Side-chain swaps in an antibody against a STAS domain protein

The target is a STAS domain-containing protein from Comamonadaceae.

Target sequence: MPITLPLPARLTRDEVVTWVRSVQPQFQQAKEHAEPIQVDASALKQFDSSALAALLAVRREAQQQGVVFAGVVGMSATLRSLADVYGIDELLDEGREKPSAGR

Starting antibody Fv, numbered sequentially along each chain: VH: QVQLVQSGAEVKKPGSSVKVSCKASGGSFSDLGLHWVRQAPGQGLEWMGGIFVVAELIDYNQRFKGRVTITADESTSTAYMELSSLRSEDTAVYYCARIEFDIDNPILYDYWGQGTLVTVSS VL: DIVMTQTPLSLSVTPGQPASISCRSSQSLLTSNGRNRLHWYLQKPGQSPQLLIYFGSNRASGVPDRFSGSGSGTDFTLKISRVEAEDVGVYYCMQRSAGSSTFGQGTKLEIK

Computed backbone of the complex, before any changes:
């Protein structure tokens, strides 16, 4: 069972640093129990592009800690569109086959 | 109103480096997806790399074999592309381009700098 | 990397006639939410490129409705219903994915 990190209803540049900091205990728990980390975006209503930065920060932290990143679930259509614009949707959706040349 | 203004033309010798600047005005600099694209004389467009500034996510075209470095300075709202170990085939116009997506009214906007001619000759 | 192949590479059109440009990708550009990560650009002589069509079929702001994009997955088409003198330039398709973006070779449109 992955450890699930719920996004708040609002995640803009004003909230990102605080939110990313607040999930650090869950990374310690995931590392200690060898459990994947997953983000649940279903509660998110108000956001800007820094929400994608927060999601990528979680992915990067998981890689640095040796924790499996199980992707993001519950993304709204708008949030997925934003990820498509920046070409990062594959980095957030681990349920899809990845490009062979991804870096 | 978003604008991208690039540094002026440069003439460089083979083996040296060039650093092209791209100053953004309007909109939030941190939120930028900013890309560097070059065009050799008479040739097509070639993507060099990009940066998602707030995430510090940087991707490079592997064709440049680590010769490209992309950075950003939020305090001056300026992005940089440095190309090292210059060769004559690096003679090109270098563009920065910005993508902006309006979340509230889903429309994609695209902005390009005026281009910077870099000439590599002995 | 995803290879983008345009055909034709050059096109000479009588004013008022239609034009069609094809773009084929080496991998599907269709995202999980049903969008195609395929964009079309025009570079007029002496200018920076400008966006014409995004996500396969959406016209960018200010682009005349004689321009249309269609296709999905790996095969895409840009159509100009009635070519005008101001449409002269080089047309590029471009994909944007994680870790890379790739342009097609370009299609030069000239007035005959």
């Amino acid at each position: 069972m992955p450890i699930t990190l719920p996004l708040p209803a609002r995640l803009t540049r004003d909230e990102v640093v605080t939110w990313v900091r607040s999930v650090q205990p869950q990374f310690q728990q995931a590392k200690e129990h060898a459990e994947p980390i997953q983000v649940d975006a279903s509660a998110l209503k108000q956001f800007d592009s820094s929400a994608l930065a927060a999601l990528l920060a979680v992915r990067r932290e998981a890689q640095q800690q040796g924790v499996v990143f199980a992707g993001v679930v519950g993304m709204s259509a708008t949030l997925r569109s934003l990820a498509d614009v920046y070409g990062i949707d594959e980095l957030l959706d681990e349920g899809r086959e990845k490009p062979s040349a991804g870096r | 109103q978003v604008q991208l203004v690039q540094s002026g033309a440069e003439v460089k010798k083979p083996g040296s480096s060039v650093k092209v600047s791209c100053k953004a005005s309007g909109g939030s600099f941190s939120d930028l997806g900013l890309h560097w694209v070059r065009q050799a004389p008479g040739q097509g467009l070639e993507w060099m790399g990009g940066i998602f500034v707030v995430a510090e996510l940087i991707d490079y075209n592997q064709r440049f074999k680590g010769r490209v470095t992309i950075t950003a300075d939020e305090s001056t709202s300026t992005a940089y592309m440095e190309l090292s170990s210059l060769r004559s085939e690096d003679t090109a116009v270098y563009y920065c381009a910005r993508i902006e997506f309006d979340i509230d009214n889903p429309i994609l906007y695209d902005y390009w700098g005026q281009g910077t001619l870099v000439t590599v000759s002995s | 990397d995803i290879v983008m192949t345009q055909t034709p590479l050059s096109l000479s059109v009588t004013p008022g006639q239609p034009a069609s440009i094809s773009c084929r990708s080496s991998q599907s550009l269709l995202t999980s939410n049903g969008r195609n990560r395929l964009h079309w650009y025009l570079q007029k002589p002496g200018q920076s490129p400008q966006l014409l069509i995004y996500f396969g079929s959406n016209r960018a702001s200010g682009v005349p409705d004689r321009f249309s994009g269609s296709g999905s997955g790996t095969d895409f088409t840009l159509k100009i219903s009635r070519v005008e003198a101001e449409d002269v330039g080089v047309y590029y398709c471009m994909q944007r994915s994680a870790g890379s973006s790739t342009f097609g070779q370009g299609t030069k449109l000239e007035i005959k």

Every structure and binding outcome here is computed, not measured.

Do heavy-chain V54F and I103N with light-chain N33D and R96I improve or spoil binding? Prediction: They spoil it badly. In the starting design, our first reference, heavy-chain Ile103 rests against target Phe47, Asp48, Thr78 and Leu82. Asparagine may suit that partly oily patch poorly, but the variant has no reliable pose to check.

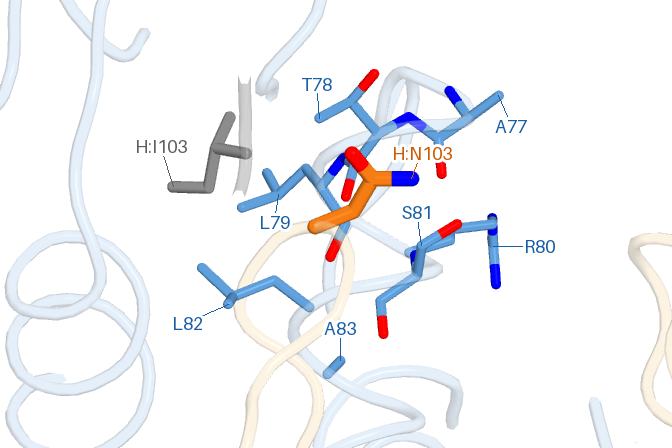
Heavy-chain I103N overlaid on the reference pose near target Thr78 and Leu82, with the old side chain gray, the new orange and target residues blue. These views use one predicted model apiece and draw its polar contacts as dashes; the text follows the consensus of the predictions, so the two can differ.

Imagine the reference with only light-chain T31I and N33G. How would its affinity compare? Prediction: Roughly unchanged. Isoleucine keeps threonine's packing against target Asp84, while glycine gives up asparagine's hydrogen bond to Asp84 and contact with Arg80. Those two interactions seem dispensable here.

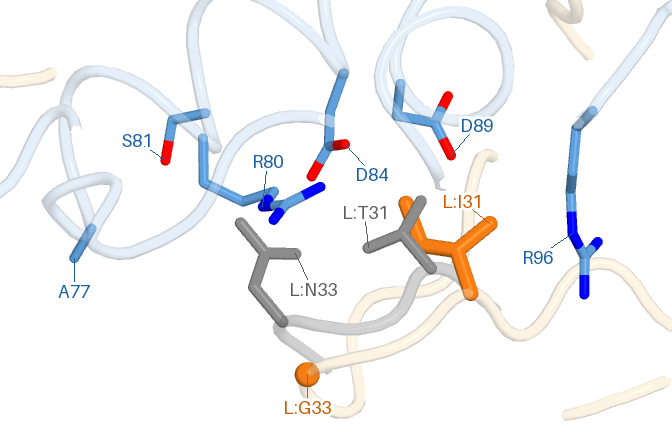
Light-chain T31I and N33G near target Arg80 and Asp84.

In what direction, if any, would heavy-chain S28I and F52L move binding? Prediction: It stays about level. Position 28 loses its hydrogen bond to target Arg13. Phenylalanine reaches target Ser49, Leu52, Leu56 and Tyr86, whereas the smaller leucine keeps only Tyr86, which may be enough.

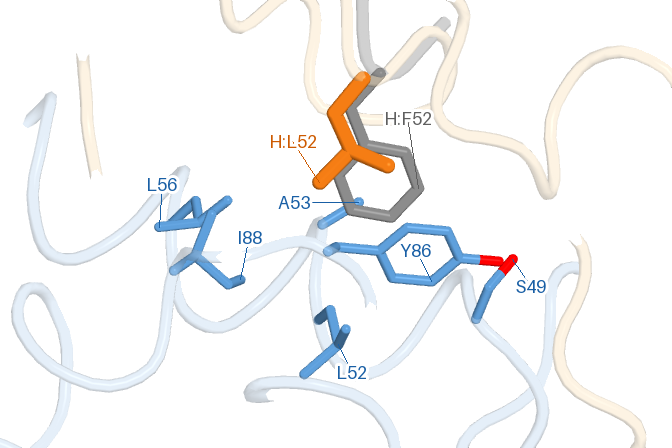
Heavy-chain F52L near target Ser49, Leu56 and Tyr86.

Do heavy-chain I99M, I103P and I107K with light-chain R35N help or harm binding? Prediction: They harm it greatly. No dependable pose emerges. Proline could distort the heavy-chain CDR3 loop, and asparagine may be too short to keep arginine's hydrogen bond to target Ser81.

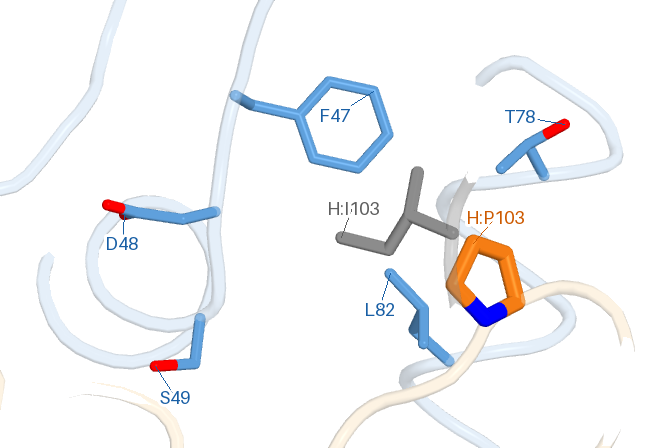
Heavy-chain I103P near target Phe47, Asp48 and Leu82.

Suppose a variant carries heavy-chain F52L, I99V and I103L with light-chain A98L. How does its affinity compare? Prediction: Lower than the reference. Light-chain Leu98 gains target Leu91, but heavy-chain Leu103 loses target Thr78, and heavy-chain Leu52 again holds only Tyr86. The lost packing may outweigh the gain.

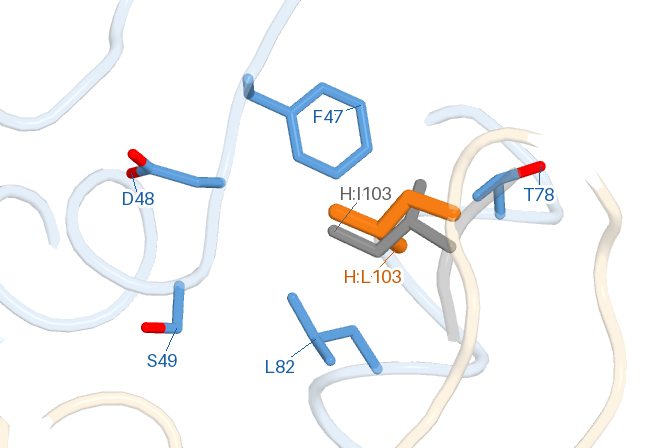
Heavy-chain I103L near target Phe47, Thr78 and Leu82.

Which way would heavy-chain I103W and light-chain R35E move binding? Prediction: Sharply downward. The variant cannot be placed with confidence. Tryptophan may crowd the patch that isoleucine fills, while glutamate replaces the arginine bonded to target Ser81 and could repel nearby Asp84.

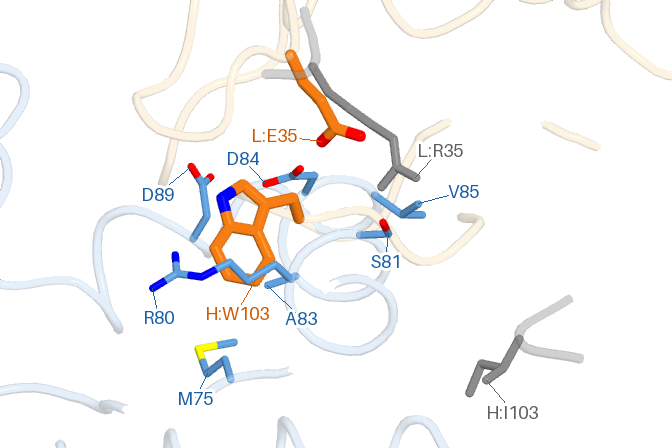
Heavy-chain I103W and light-chain R35E overlaid on the reference pose, with target Ser81 and Asp84.

Do heavy-chain S28A and light-chain N33K improve or spoil binding? Prediction: They spoil it. Hydrogen bonds to target Arg13 and Asp84 disappear, and lysine puts a positive charge beside target Arg80. The pose also shifts. Since each bond's loss is tolerated in an earlier variant, repulsion is a plausible cause.

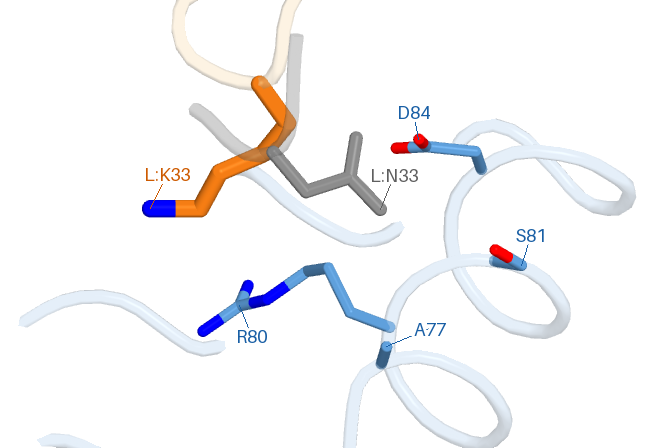
Light-chain N33K near target Arg80 and Asp84.

Picture heavy-chain V54I and I99Y with light-chain S32Y and S97N. How would affinity compare? Prediction: Lower than the reference. Heavy-chain Tyr99 settles against target Val85 and Tyr86, and light-chain Tyr32 adds hydrogen bonds to target Asp93 and Arg96. However, heavy-chain position 54 leaves target Ala53, and heavy-chain Asp31 loses its backbone hydrogen bond to Tyr86. The added bulk may disturb the existing fit.

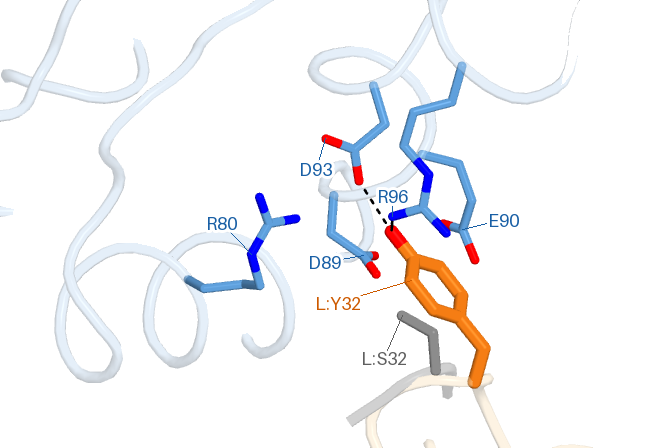
Light-chain S32Y near target Asp93 and Arg96, with the reference overlaid on the new pose.

Where would heavy-chain I103T and L108W with light-chain R96S and A98H take binding? Prediction: Downward. Threonine offers less oily surface than isoleucine, and tryptophan may not fit where leucine meets target Val85. Without a trustworthy pose, both ideas remain guesses.

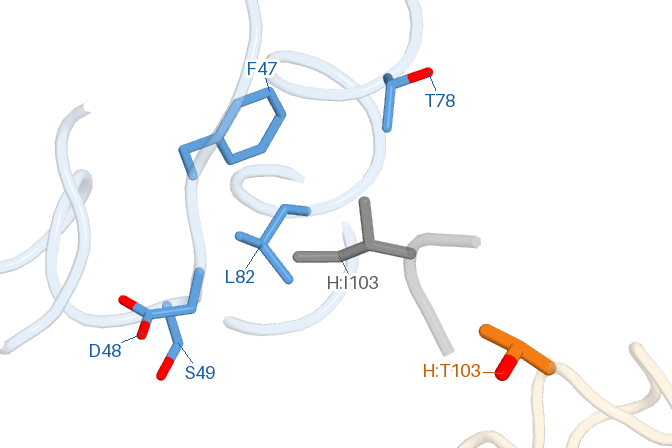
Heavy-chain I103T overlaid on the reference pose near target Phe47 and Leu82.

Do heavy-chain F101L and light-chain S97K strengthen or weaken binding? Prediction: They weaken it. Leucine keeps phenylalanine's contacts with target Ser81, Leu82 and Val85, adding Thr78 and a backbone hydrogen bond to Ser81. Lysine only grazes the target. The antibody sits differently, but these contacts do not explain the decline.

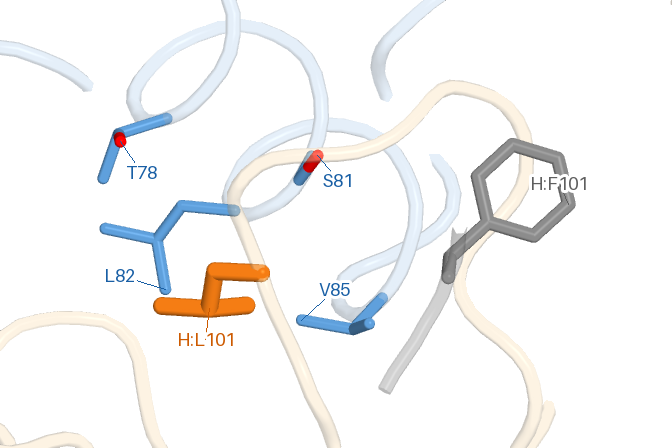
Heavy-chain F101L near target Ser81, Leu82 and Val85, with the reference overlaid on the new pose.

Imagine changing only heavy-chain F101N and light-chain N33D. How would affinity compare? Prediction: Far lower than the reference. The pose is uncertain, but asparagine probably cannot replace the ring against target Leu82 and Val85. Aspartate also brings a negative charge to a position that hydrogen-bonds to acidic target Asp84 in the reference.

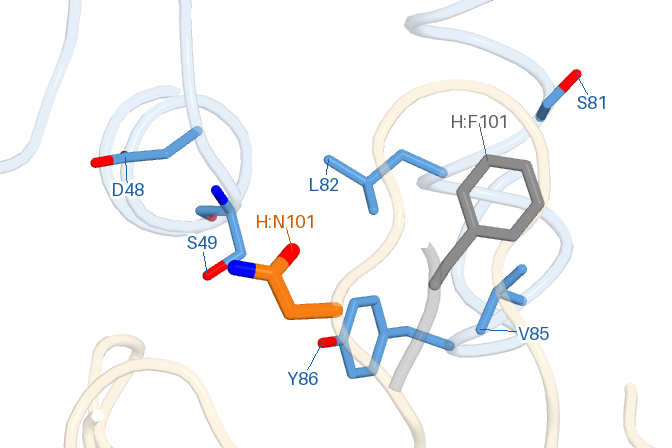
Heavy-chain F101N overlaid on the reference pose near target Leu82 and Val85.

In what direction would heavy-chain I103W and light-chain A98S move binding? Prediction: Downward. There is no reliable pose to inspect. Light-chain Ala98 bonds to target Gly87 through its backbone, which serine could also do, so suspicion falls on the bulky tryptophan.

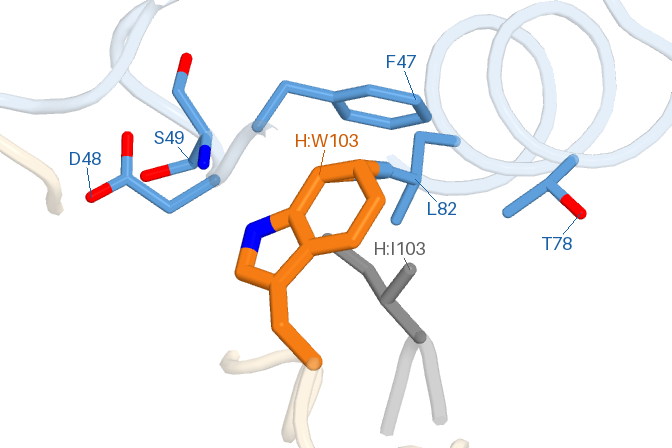
Heavy-chain I103W near target Phe47, Asp48 and Leu82.

Does heavy-chain S30R with light-chain N33G, S97T and A98F improve or spoil binding? Prediction: It improves it, and this variant becomes the reference. Light-chain Phe98 keeps the backbone bond to target Gly87 and reaches Leu91, while heavy-chain Val54 gains target Ser49 and light-chain Thr31 gains target Asp89. This packing may offset a lost hydrogen bond to target Arg13 and the like charge that heavy-chain Arg30 places beside it. No single swap can take the credit.

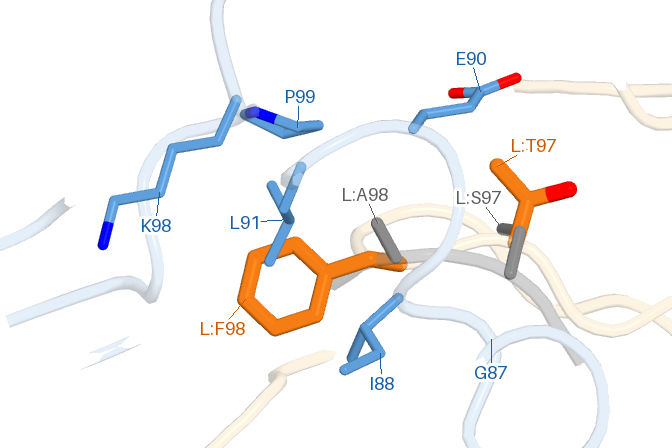
Light-chain A98F and S97T near target Gly87, Glu90 and Leu91.

Suppose this new reference gains light-chain S32Y and R96L. How would its affinity compare? Prediction: About the same. Tyrosine spreads across target Asp89, Glu90, Asp93 and Arg96 through Lys98, but loses serine's hydrogen bonds to Arg80 and Asp93. Leucine closes in on target Tyr86 and Gly87. A broader footprint brings no clear benefit here.

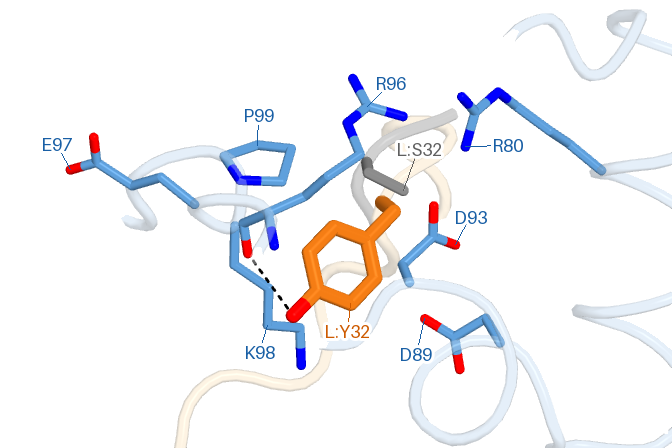
Light-chain S32Y near target Asp89, Asp93 and Arg96.

Which way would heavy-chain G33T with light-chain R35L, R96K and F98V move binding? Prediction: Downward. Threonine gains packing against target Tyr86, but leucine loses arginine's hydrogen bond to target Ser81 and salt bridge with Asp84. Valine gives up both the Gly87 backbone bond and the Leu91 contact. These light-chain losses probably dominate.

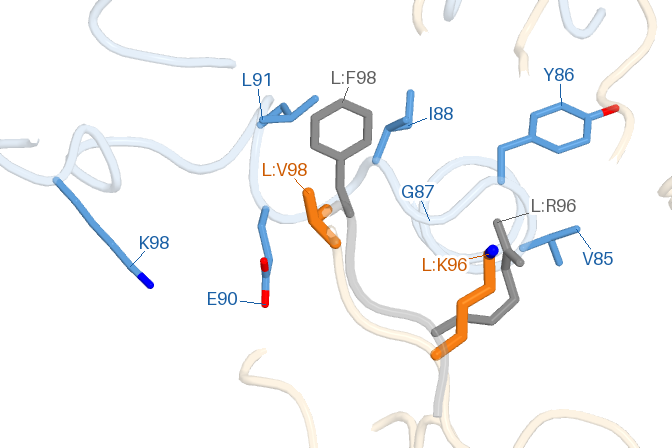
Light-chain F98V and R96K near target Val85, Gly87 and Leu91.

Do heavy-chain G33S and F52L help or harm binding? Prediction: They help, and both join the reference. Serine nestles against target Tyr86, which glycine only brushes, and leucine narrows its contacts to that same ring. Heavy-chain Arg30 also gains a hydrogen bond to target Ser50. Earlier variants with F52L show no gain, so the serine or the pairing may matter, though neither swap is tested alone.

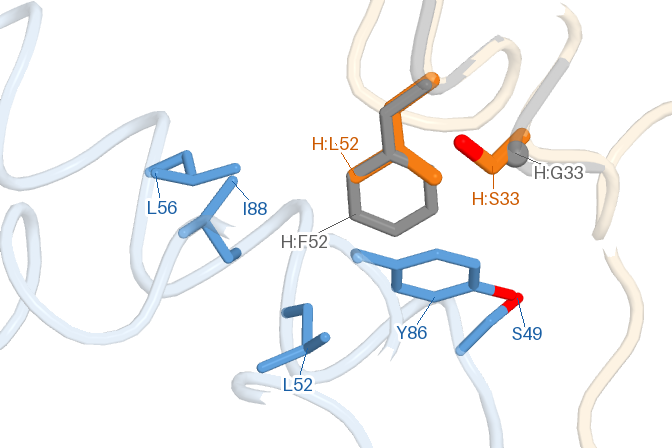
Heavy-chain F52L and G33S near target Leu56 and Tyr86.

Imagine adding only heavy-chain I99V and light-chain S101T. How would affinity compare? Prediction: Higher than the reference, so both are kept. Valine, like isoleucine, merely skims target Val85 and Tyr86, and light-chain position 101 makes no lasting target contact before or after. The contacts leave this gain unexplained.

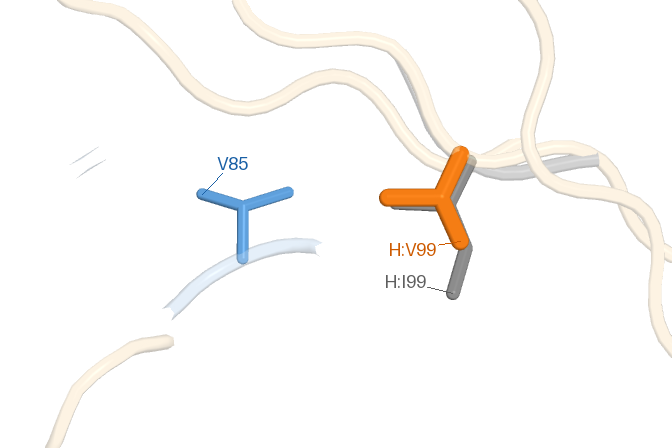
Heavy-chain I99V near target Val85.

Where would heavy-chain L57I and F101Y with light-chain R37V and T97I take binding? Prediction: Steeply downward. Tyrosine preserves the ring's packing and adds a hydrogen bond to target Ser81, although light-chain Arg35 loses its own bond there. Valine removes the salt bridges from light-chain Arg37 to target Asp89 and Glu90, probably the larger cost.

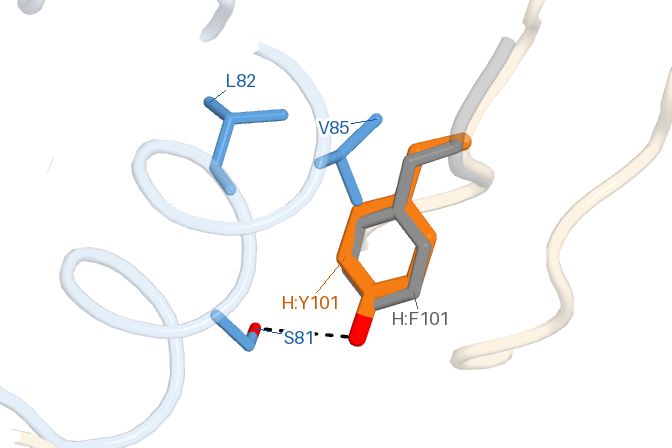
Heavy-chain F101Y near target Ser81, Leu82 and Val85.

The best design overall carries heavy-chain S30R, G33S, F52L and I99V with light-chain N33G, S97T, A98F and S101T. Its interface is confidently modelled, and it is predicted to bind far better than the start.

Final sequences: VH: QVQLVQSGAEVKKPGSSVKVSCKASGGSFRDLSLHWVRQAPGQGLEWMGGILVVAELIDYNQRFKGRVTITADESTSTAYMELSSLRSEDTAVYYCARVEFDIDNPILYDYWGQGTLVTVSS VL: DIVMTQTPLSLSVTPGQPASISCRSSQSLLTSGGRNRLHWYLQKPGQSPQLLIYFGSNRASGVPDRFSGSGSGTDFTLKISRVEAEDVGVYYCMQRTFGSTTFGQGTKLEIK

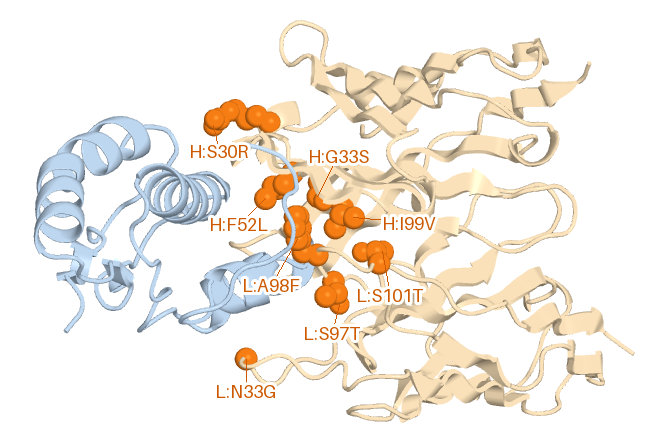
The final complex, with the target pale blue, the antibody pale orange and side chains that differ from the start as orange spheres.

Against this target, the predictions favor a closely fitted hydrophobic center: heavy-chain Phe101 on target Leu82 and Val85, and heavy-chain Ile103 on target Phe47 and Leu82. Beside it they favor positive charge, with light-chain Arg35 and Arg37 meeting target Asp84, Asp89 and Glu90. They also favor compact heavy-chain Ser33 and Leu52 around target Tyr86, and a large hydrophobic light-chain Phe98 that covers target Leu91 while keeping the Gly87 backbone bond.

Because the swaps come in groups, these preferences are inferences. Still, every variant replacing heavy-chain Phe101 or Ile103, or light-chain Arg35 or Arg37, is predicted to bind worse, as is every one with a charge at light-chain position 33. The predictions favor leaving those anchors intact and refining the packing around them.